Nanobody design against an actinomycete carrier domain

The target, a carrier domain-containing protein from Actinomycetes: MTTSDIASLTQDDLTAWCRQAVAELLEIPVADVDPAADFDRLGLDSALAVSLLIDIEERYGVDLPPEALFENPTLNAVSAYLHTAIQQQRGQ

The starting binder, a 122-residue nanobody (VHH): QVQLVETGGGLVQAGGSLRLSCAASGNIATFNILGWYRQAPGKQRELVAAISSRGYTRYADSVQGRFTISRDNAKNAVYLQMNSLTPEDTAVYFCNAIRLLRGGRYSYENYWGQGTQVTVSS

Structure prediction before any mutation:
């Protein structure tokens, strides 16, 4: 994904990708990944959350605090946080 | 290269309390997430409680309000206070520490203790 493509992403784009990534990590259908549910309720433990964080950083070329998913424990919260991080780190 | 050693497990009557301790050989202030997991016979290991470097805590629904995670950077230790114990809390409890590495390739270190048995009798 190019720098120009990253800068144009919407929060909805980020939610869709992260939702699919979570579905793959949990081995469940994407339709079962509720973007408003706490990660604990979805079964996403701390090790899986770190795996998701690494995948996000690699996908979007951003540096996130390791606590980001811990402190933003839903896909909706993560997507909002990530959208801001992308604009600050990649949108310039 | 970091060692985690759990203590404080044992046999306790239902309704009782235990305090688990996890001693670390490295500086726990450098870890981004410290936590406790448990595994009962025939079940998958599950998160019990975790604490971030900034003090944010999370708990499994089944232990919320009964268990408290804390850390003491000066003593280089993580604690789990377990109150109102039930037989369903019987498991091996593991200390866990996660540190994100940012140099070069994105990666992380994930350390586990050997575990301590907690047995809650009815």
């Amino acid at each position: 994904m190019t720098t120009s493509d990253i800068a144009s992403l919407t929060q909805d784009d980020l939610t869709a990708w992260c939702r699919q990534a979570v579905a793959e990590l949990l081995e469940i259908p994407v339709a079962d990944v509720d973007p408003a549910a706490d990660f604990d309720r979805l079964g996403l433990d701390s090790a899986l959350a770190v795996s998701l964080l690494i995948d996000i950083e690699e996908r979007y070329g951003v540096d996130l605090p390791p606590e980001a998913l811990f402190e933003n424990p839903t896909l909706n919260a993560v997507s909002a946080y990530l959208h801001t991080a992308i604009q600050q780190q990649r949108g310039q | 290269q970091v060692q985690l050693v759990e203590t404080g497990g044992g046999l306790v009557q239902a309704g009782g309390s235990l305090r688990l301790s996890c001693a670390a050989s490295g500086n726990i202030a450098t870890f981004n997430i410290l936590g406790w997991y448990r595994q009962a016979p025939g079940k998958q290991r599950e998160l019990v409680a975790a604490i971030s470097s900034r003090g944010y805590t999370r708990y499994a629904d089944s232990v919320q309000g009964r268990f408290t995670i804390s850390r003491d950077n000066a003593k280089n230790a993580v604690y789990l206070q377990m109150n109102s114990l039930t037989p369903e809390d019987t498991a091996v409890y593991f200390c866990n520490a996660i540190r994100l590495l940012r140099g070069g390739r994105y990666s992380y270190e994930n350390y586990w203790g050997q575990g301590t048995q907690v047995t809650v009798s009815s």

The site is mostly helical. It combines the target's nonpolar Ala47, Val50, Ile54, Pro66 and Phe70 with Ser46 and many acidic residues, including Asp40, Glu57, Asp63, Glu67 and Glu71. All structures and binding effects here are computed predictions, not laboratory measurements.

Numbering is sequential along each chain, with no antibody scheme. Edits are always in the binder, and each trial is compared with the baseline, the best design so far.

Trial 1 changes Leu100 to Ile and Tyr106 to Arg, both in CDR3. The starting design cannot be placed reliably on the target, so their old contacts are unknown. The thing to know about this pair is that it greatly strengthens the predicted interaction, and it becomes the baseline. Ile100 rests on the target's Val50 and Pro66, while Arg106 lies along Ile54 and forms a salt bridge with Glu57. A positive charge plausibly suits this acidic edge, though either edit could be responsible.

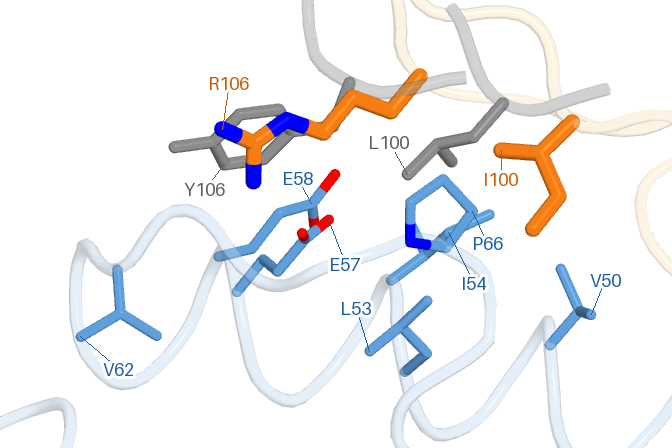
Leu100 to Ile and Tyr106 to Arg near target Val50, Ile54, Glu57 and Pro66, with old side chains gray, new ones orange and target residues blue. Here and below, any dashes link polar atoms that lie close in one sampled model; the description keeps to bonds found in a majority of the models.

Trial 2 changes Tyr56 to Val in CDR2, where the tyrosine lies against the target's Phe70 and Glu71. Note on this edit: predicted binding goes up, and it is kept. Valine reaches the same residues, although the binder's Asn110 leaves target Ala47. A compact nonpolar side chain may fit beside Phe70 more easily than a ring.

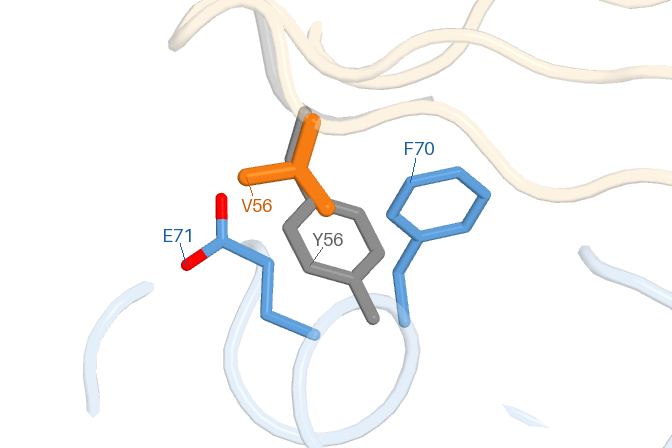
Tyr56 to Val beside target Phe70 and Glu71.

Trial 3 changes Asn32 to Asp in CDR1. The asparagine touches the target's Pro66 and hydrogen-bonds to Glu67. This edit is likely an improvement in predicted binding, and it joins the baseline. Asp32 only grazes Pro66, but CDR2 rearranges: Ser52 takes over from Ser53 in bonding to target Glu67, Arg54 and Val56 settle against that residue, and bonds to Glu71 are lost. The benefit may come indirectly from this shift.

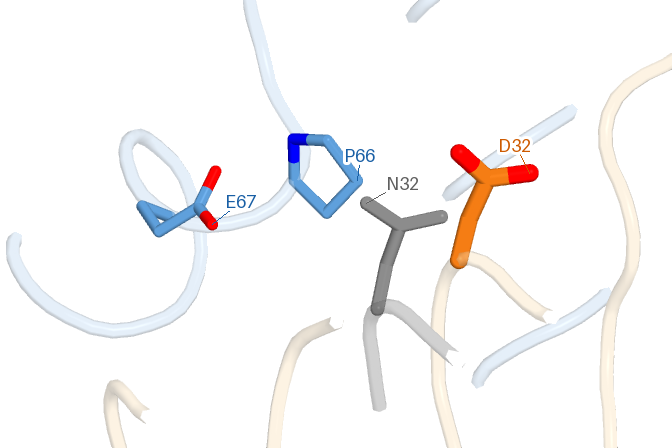
Asn32 to Asp near target Pro66 and Glu67.

Trial 4 changes Ile33 to Phe in CDR1 and Asn96 to Thr in CDR3. Ile33 nestles among the target's Ser46, Pro66 and Phe70, and Asn96 brushes Ser46. The thing to know about this pair is that it greatly weakens the predicted interaction, so it is dropped. Phe33 gains target Val50 and Glu67 but loses Ser46, and Thr96 makes no lasting contact. The ring may be too bulky here, though its effect is not isolated.

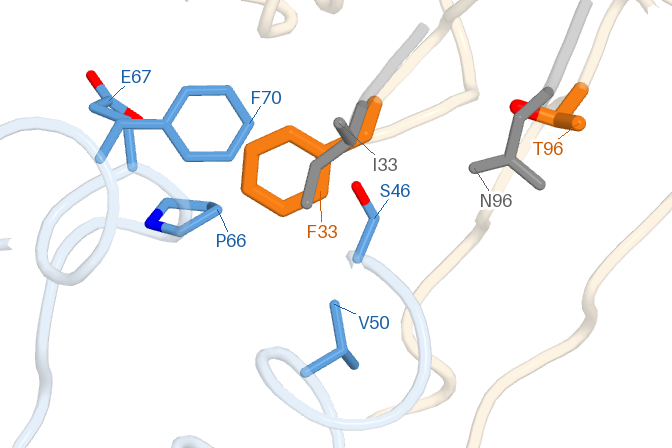
Ile33 to Phe and Asn96 to Thr, with target Ser46, Val50, Pro66, Glu67 and Phe70.

Trial 5 changes Ile98 to Tyr and Tyr108 to Arg in CDR3. Both old residues cover the target's Ala47 and Val50, with Ile98 also touching Ser46 and Tyr108 hydrogen-bonding to Ser51. Note on this pair: predicted binding goes down sharply, and the baseline stands. The variant has no dependable placement on the target. Added bulk and a charge probably suit this nonpolar patch poorly.

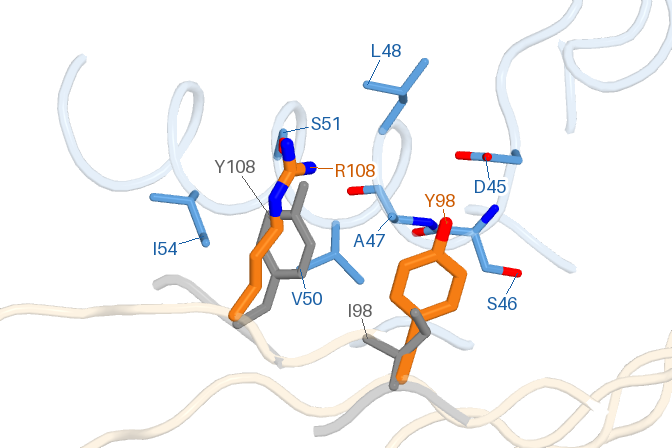
Ile98 to Tyr and Tyr108 to Arg, overlaid on the baseline's pose near target Ser46, Ala47, Val50 and Ser51.

Trial 6 changes Val56 to His. The valine now sits against the target's Glu67 and Phe70. This edit is likely a setback for predicted binding, though with some doubt, and it is not kept. Histidine hydrogen-bonds to target Glu71 but lets go of Phe70, suggesting that the polar bond does not repay the lost nonpolar contact.

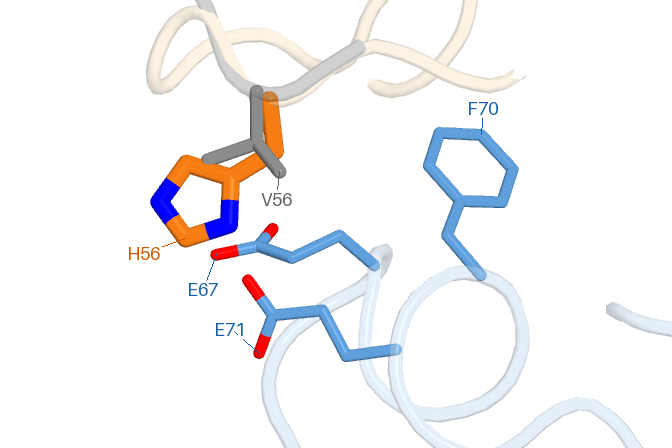
Val56 to His among target Glu67, Phe70 and Glu71.

Trial 7 changes Thr30 to Ile in CDR1 and Arg54 to Asp in CDR2. Thr30 has no regular target partner, and Arg54 leans on the target's Glu67. The thing to know about this pair is that it leaves the predicted interaction about the same, so the baseline stays. Ile30 also lacks a partner, Asp54 puts a negative charge near Glu67, and Arg106 loses its bridge to target Glu57. The contacts do not explain why this costs so little.

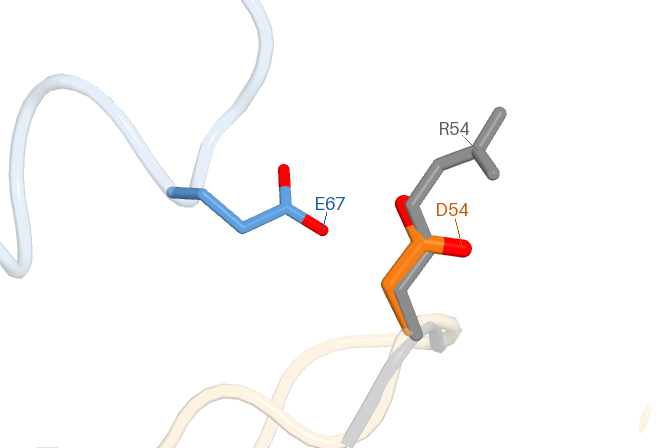
Arg54 to Asp beside target Glu67.

Trial 8 changes Arg106 back to Tyr and Ser107 to Thr. Arg106 lies along the target's Ile54 and pairs with Glu57 and Asp63, while Ser107 skims Ile54. Note on this pair: predicted binding goes down, and both edits are discarded. Tyr106 touches target Ile54, Glu57 and Glu58 but cannot form salt bridges, and Thr107 behaves like the serine. The lost charge is the likelier cause.

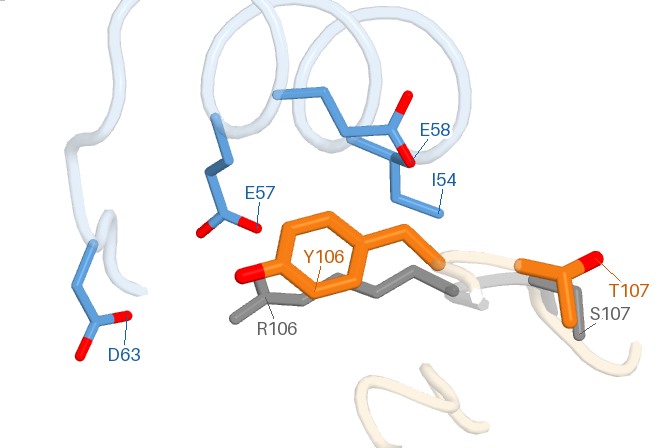
Arg106 to Tyr and Ser107 to Thr near target Ile54, Glu57, Glu58 and Asp63.

Trial 9 changes Ala29 to Ser in CDR1 and Ile100 to Val. Ala29 makes no steady contact, and Ile100 rests on the target's Val50. This pair is likely a wash for predicted binding, and it is not adopted. Ser29 stays uninvolved, Val100 meets target Pro66 instead, and Arg54 leaves target Glu67. Either branched side chain seems able to find a nonpolar partner from position 100.

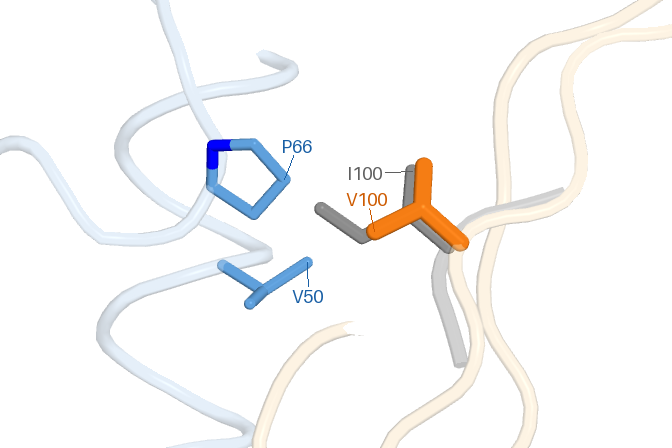
Ile100 to Val near target Val50 and Pro66.

Trial 10 changes Ile33 to Gly, removing the side chain that meets the target's Ser46, Pro66 and Phe70. The thing to know about this edit is that it greatly weakens the predicted interaction, so Ile33 stays. No convincing complex emerges. Because the edit is made alone, it points directly to position 33, where glycine probably leaves a cavity and loosens the backbone.

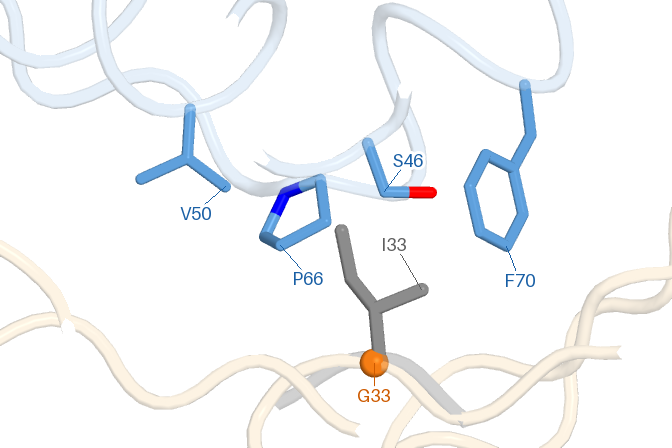
Ile33 to Gly, overlaid on the baseline's pose near target Ser46, Val50, Pro66 and Phe70.

Trial 11 changes Ile33 to Ser and Ile100 back to Leu. The first isoleucine touches the target's Ser46, Pro66 and Phe70, and the second Val50. Note on this pair: predicted binding goes down steeply, and the baseline holds. The binder again cannot be placed with confidence. A small polar residue at 33 could explain that, but Leu100, shared with the starting design, may contribute.

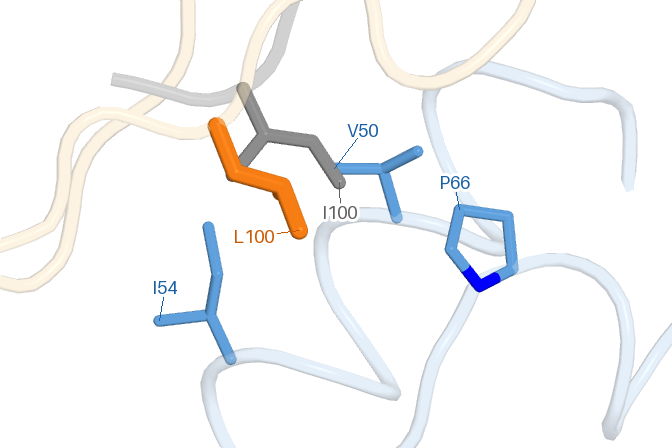
Ile100 to Leu near target Val50, Ile54 and Pro66.

Trial 12 changes Arg54 to Lys and Gly55 to Glu in CDR2. Arg54 lies against the target's Glu67, and Gly55 has no stable partner. This pair is likely an improvement in predicted binding, and it becomes the baseline. Lys54 keeps the Glu67 contact, Glu55 gains none, and Arg106 loses its bridge to target Glu57. These contacts offer no clear reason for the gain.

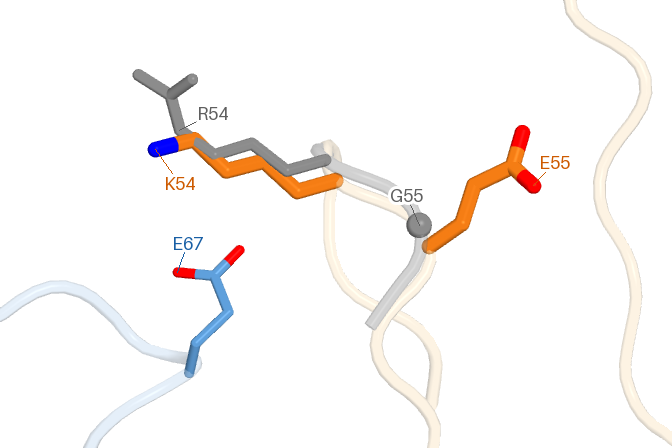
Arg54 to Lys and Gly55 to Glu near target Glu67.

Trial 13 changes Lys54 to Tyr and Tyr108 to Phe. Lys54 touches the target's Glu67, and Tyr108 covers Ala47 and Val50. The thing to know about this pair is that it weakens the predicted interaction, so it is set aside. Tyr54 hardly reaches Glu67, while Phe108 keeps its partners and adds target Ser51. Arg106 regains the Glu57 bridge but slips from Asp63. Either the looser contact at 54 or the missing hydroxyl at 108 could matter.

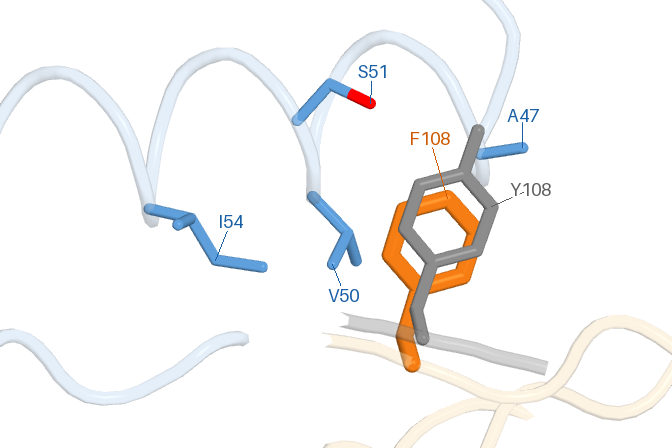
Tyr108 to Phe near target Ala47, Val50, Ser51 and Ile54.

Trial 14 changes Lys54 to Leu and Arg58 to Gly in CDR2. Lys54 meets the target's Glu67, while Arg58 forms salt bridges with Asp38 and Asp40 and lies against Phe70 and Pro73. Note on this pair: predicted binding goes down, and neither edit is kept. Leu54 still touches Glu67, but Gly58 retains only a trace of contact with Phe70, and Arg106 slips from target Asp63. Losing the long, charged side chain at 58 is the more plausible cause.

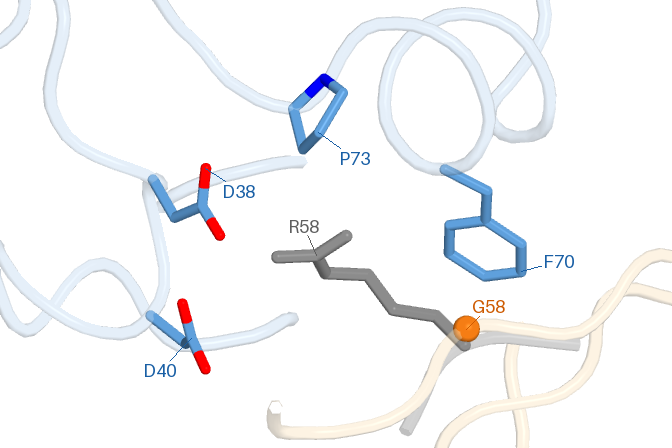
Arg58 to Gly near target Asp38, Asp40, Phe70 and Pro73.

Trial 15 changes Thr57 to Pro in CDR2 and Arg99 to Leu in CDR3. Thr57 brushes the target's Phe70, and Arg99 has no consistent contact. This pair is likely an improvement in predicted binding, and it is carried forward. Direct contacts are unchanged, but other residues move. The binder's Arg58 trades its Asp40 salt bridge for a hydrogen bond to the backbone of target Leu44, Leu47 shifts from target Asp40 to Asp45, and the Asp61 backbone bonds to Asp40. Proline may stiffen the chain in a useful shape, though the edits are not separated.

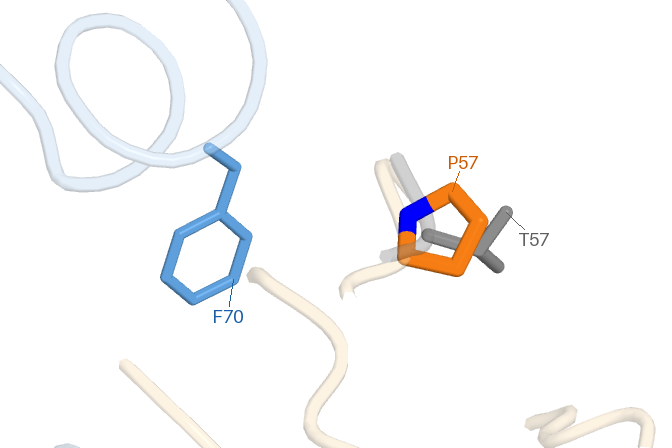
Thr57 to Pro beside target Phe70.

Trial 16 changes Asp32 to Glu, where the aspartate lightly touches the target's Pro66. The thing to know about this edit is that it weakens the predicted interaction, so Asp32 stays. Glu32 holds no contact, and the shifts seen in trial 15 reverse. With Asn and Glu both predicted to trail Asp, short length and negative charge seem to matter together.

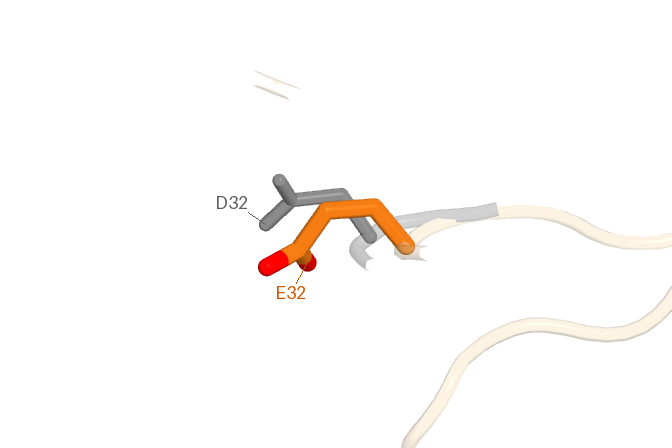
Asp32 to Glu, with no target residue close enough to draw.

Trial 17 changes Ile33 to Val and, in CDR3, Arg102 to Tyr. Ile33 touches the target's Ser46, Pro66 and Phe70, and Arg102 forms a salt bridge with Asp63. Note on this pair: predicted binding goes down sharply, and the baseline is retained. Val33 keeps only Phe70, Tyr102 just reaches Pro66, and the binder's Ser52 loses target Glu67. Poorer nonpolar filling and the lost bridge may both contribute.

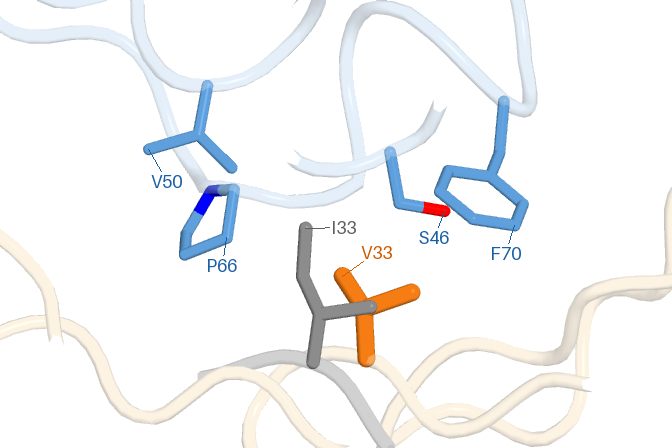
Ile33 to Val near target Ser46, Val50, Pro66 and Phe70.

The best design overall comes from trial 15 and carries Asp32, Lys54, Glu55, Val56, Pro57, Leu99, Ile100 and Arg106. Its interface is confidently modelled, and it is predicted to bind far better than the start.

Its sequence: QVQLVETGGGLVQAGGSLRLSCAASGNIATFDILGWYRQAPGKQRELVAAISSKEVPRYADSVQGRFTISRDNAKNAVYLQMNSLTPEDTAVYFCNAILILRGGRRSYENYWGQGTQVTVSS

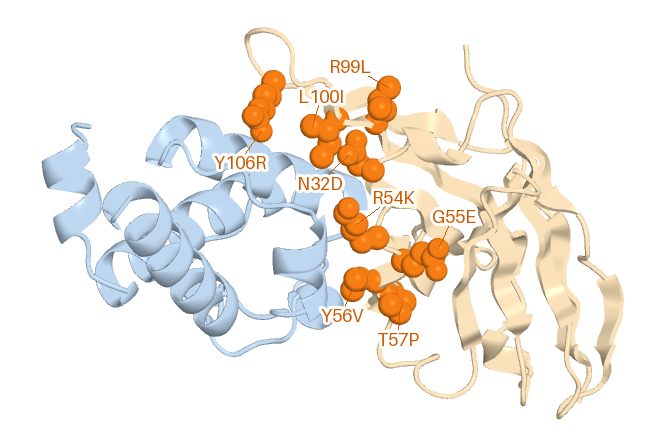
The final complex, with the target pale blue, the binder pale orange and side chains that differ from the start as orange spheres.

The predictions favor a closely fitted nonpolar center. Binder position 33 does best as Ile, against target Ser46, Pro66 and Phe70. Ile98, Tyr108 and Ile or Val at 100 cover the patch running from target Ala47 through Val50 to Pro66, and a compact Val56 suits Phe70.

Around that center, they favor Arg102 and Arg106 facing the target's Asp63 and Glu57, and the binder's Arg58 reaching the Leu44 backbone and Phe70. The binder's Ser52 and Lys54 backbone hydrogen-bond to target Glu67, and Asp is preferred at 32 despite little direct contact.

The predictions argue against shrinking or enlarging residue 33, putting bulk or charge over target Ala47 and Val50, and removing those arginines, although most of this evidence comes from paired edits. They also caution against trading contact with target Phe70 for a hydrogen bond.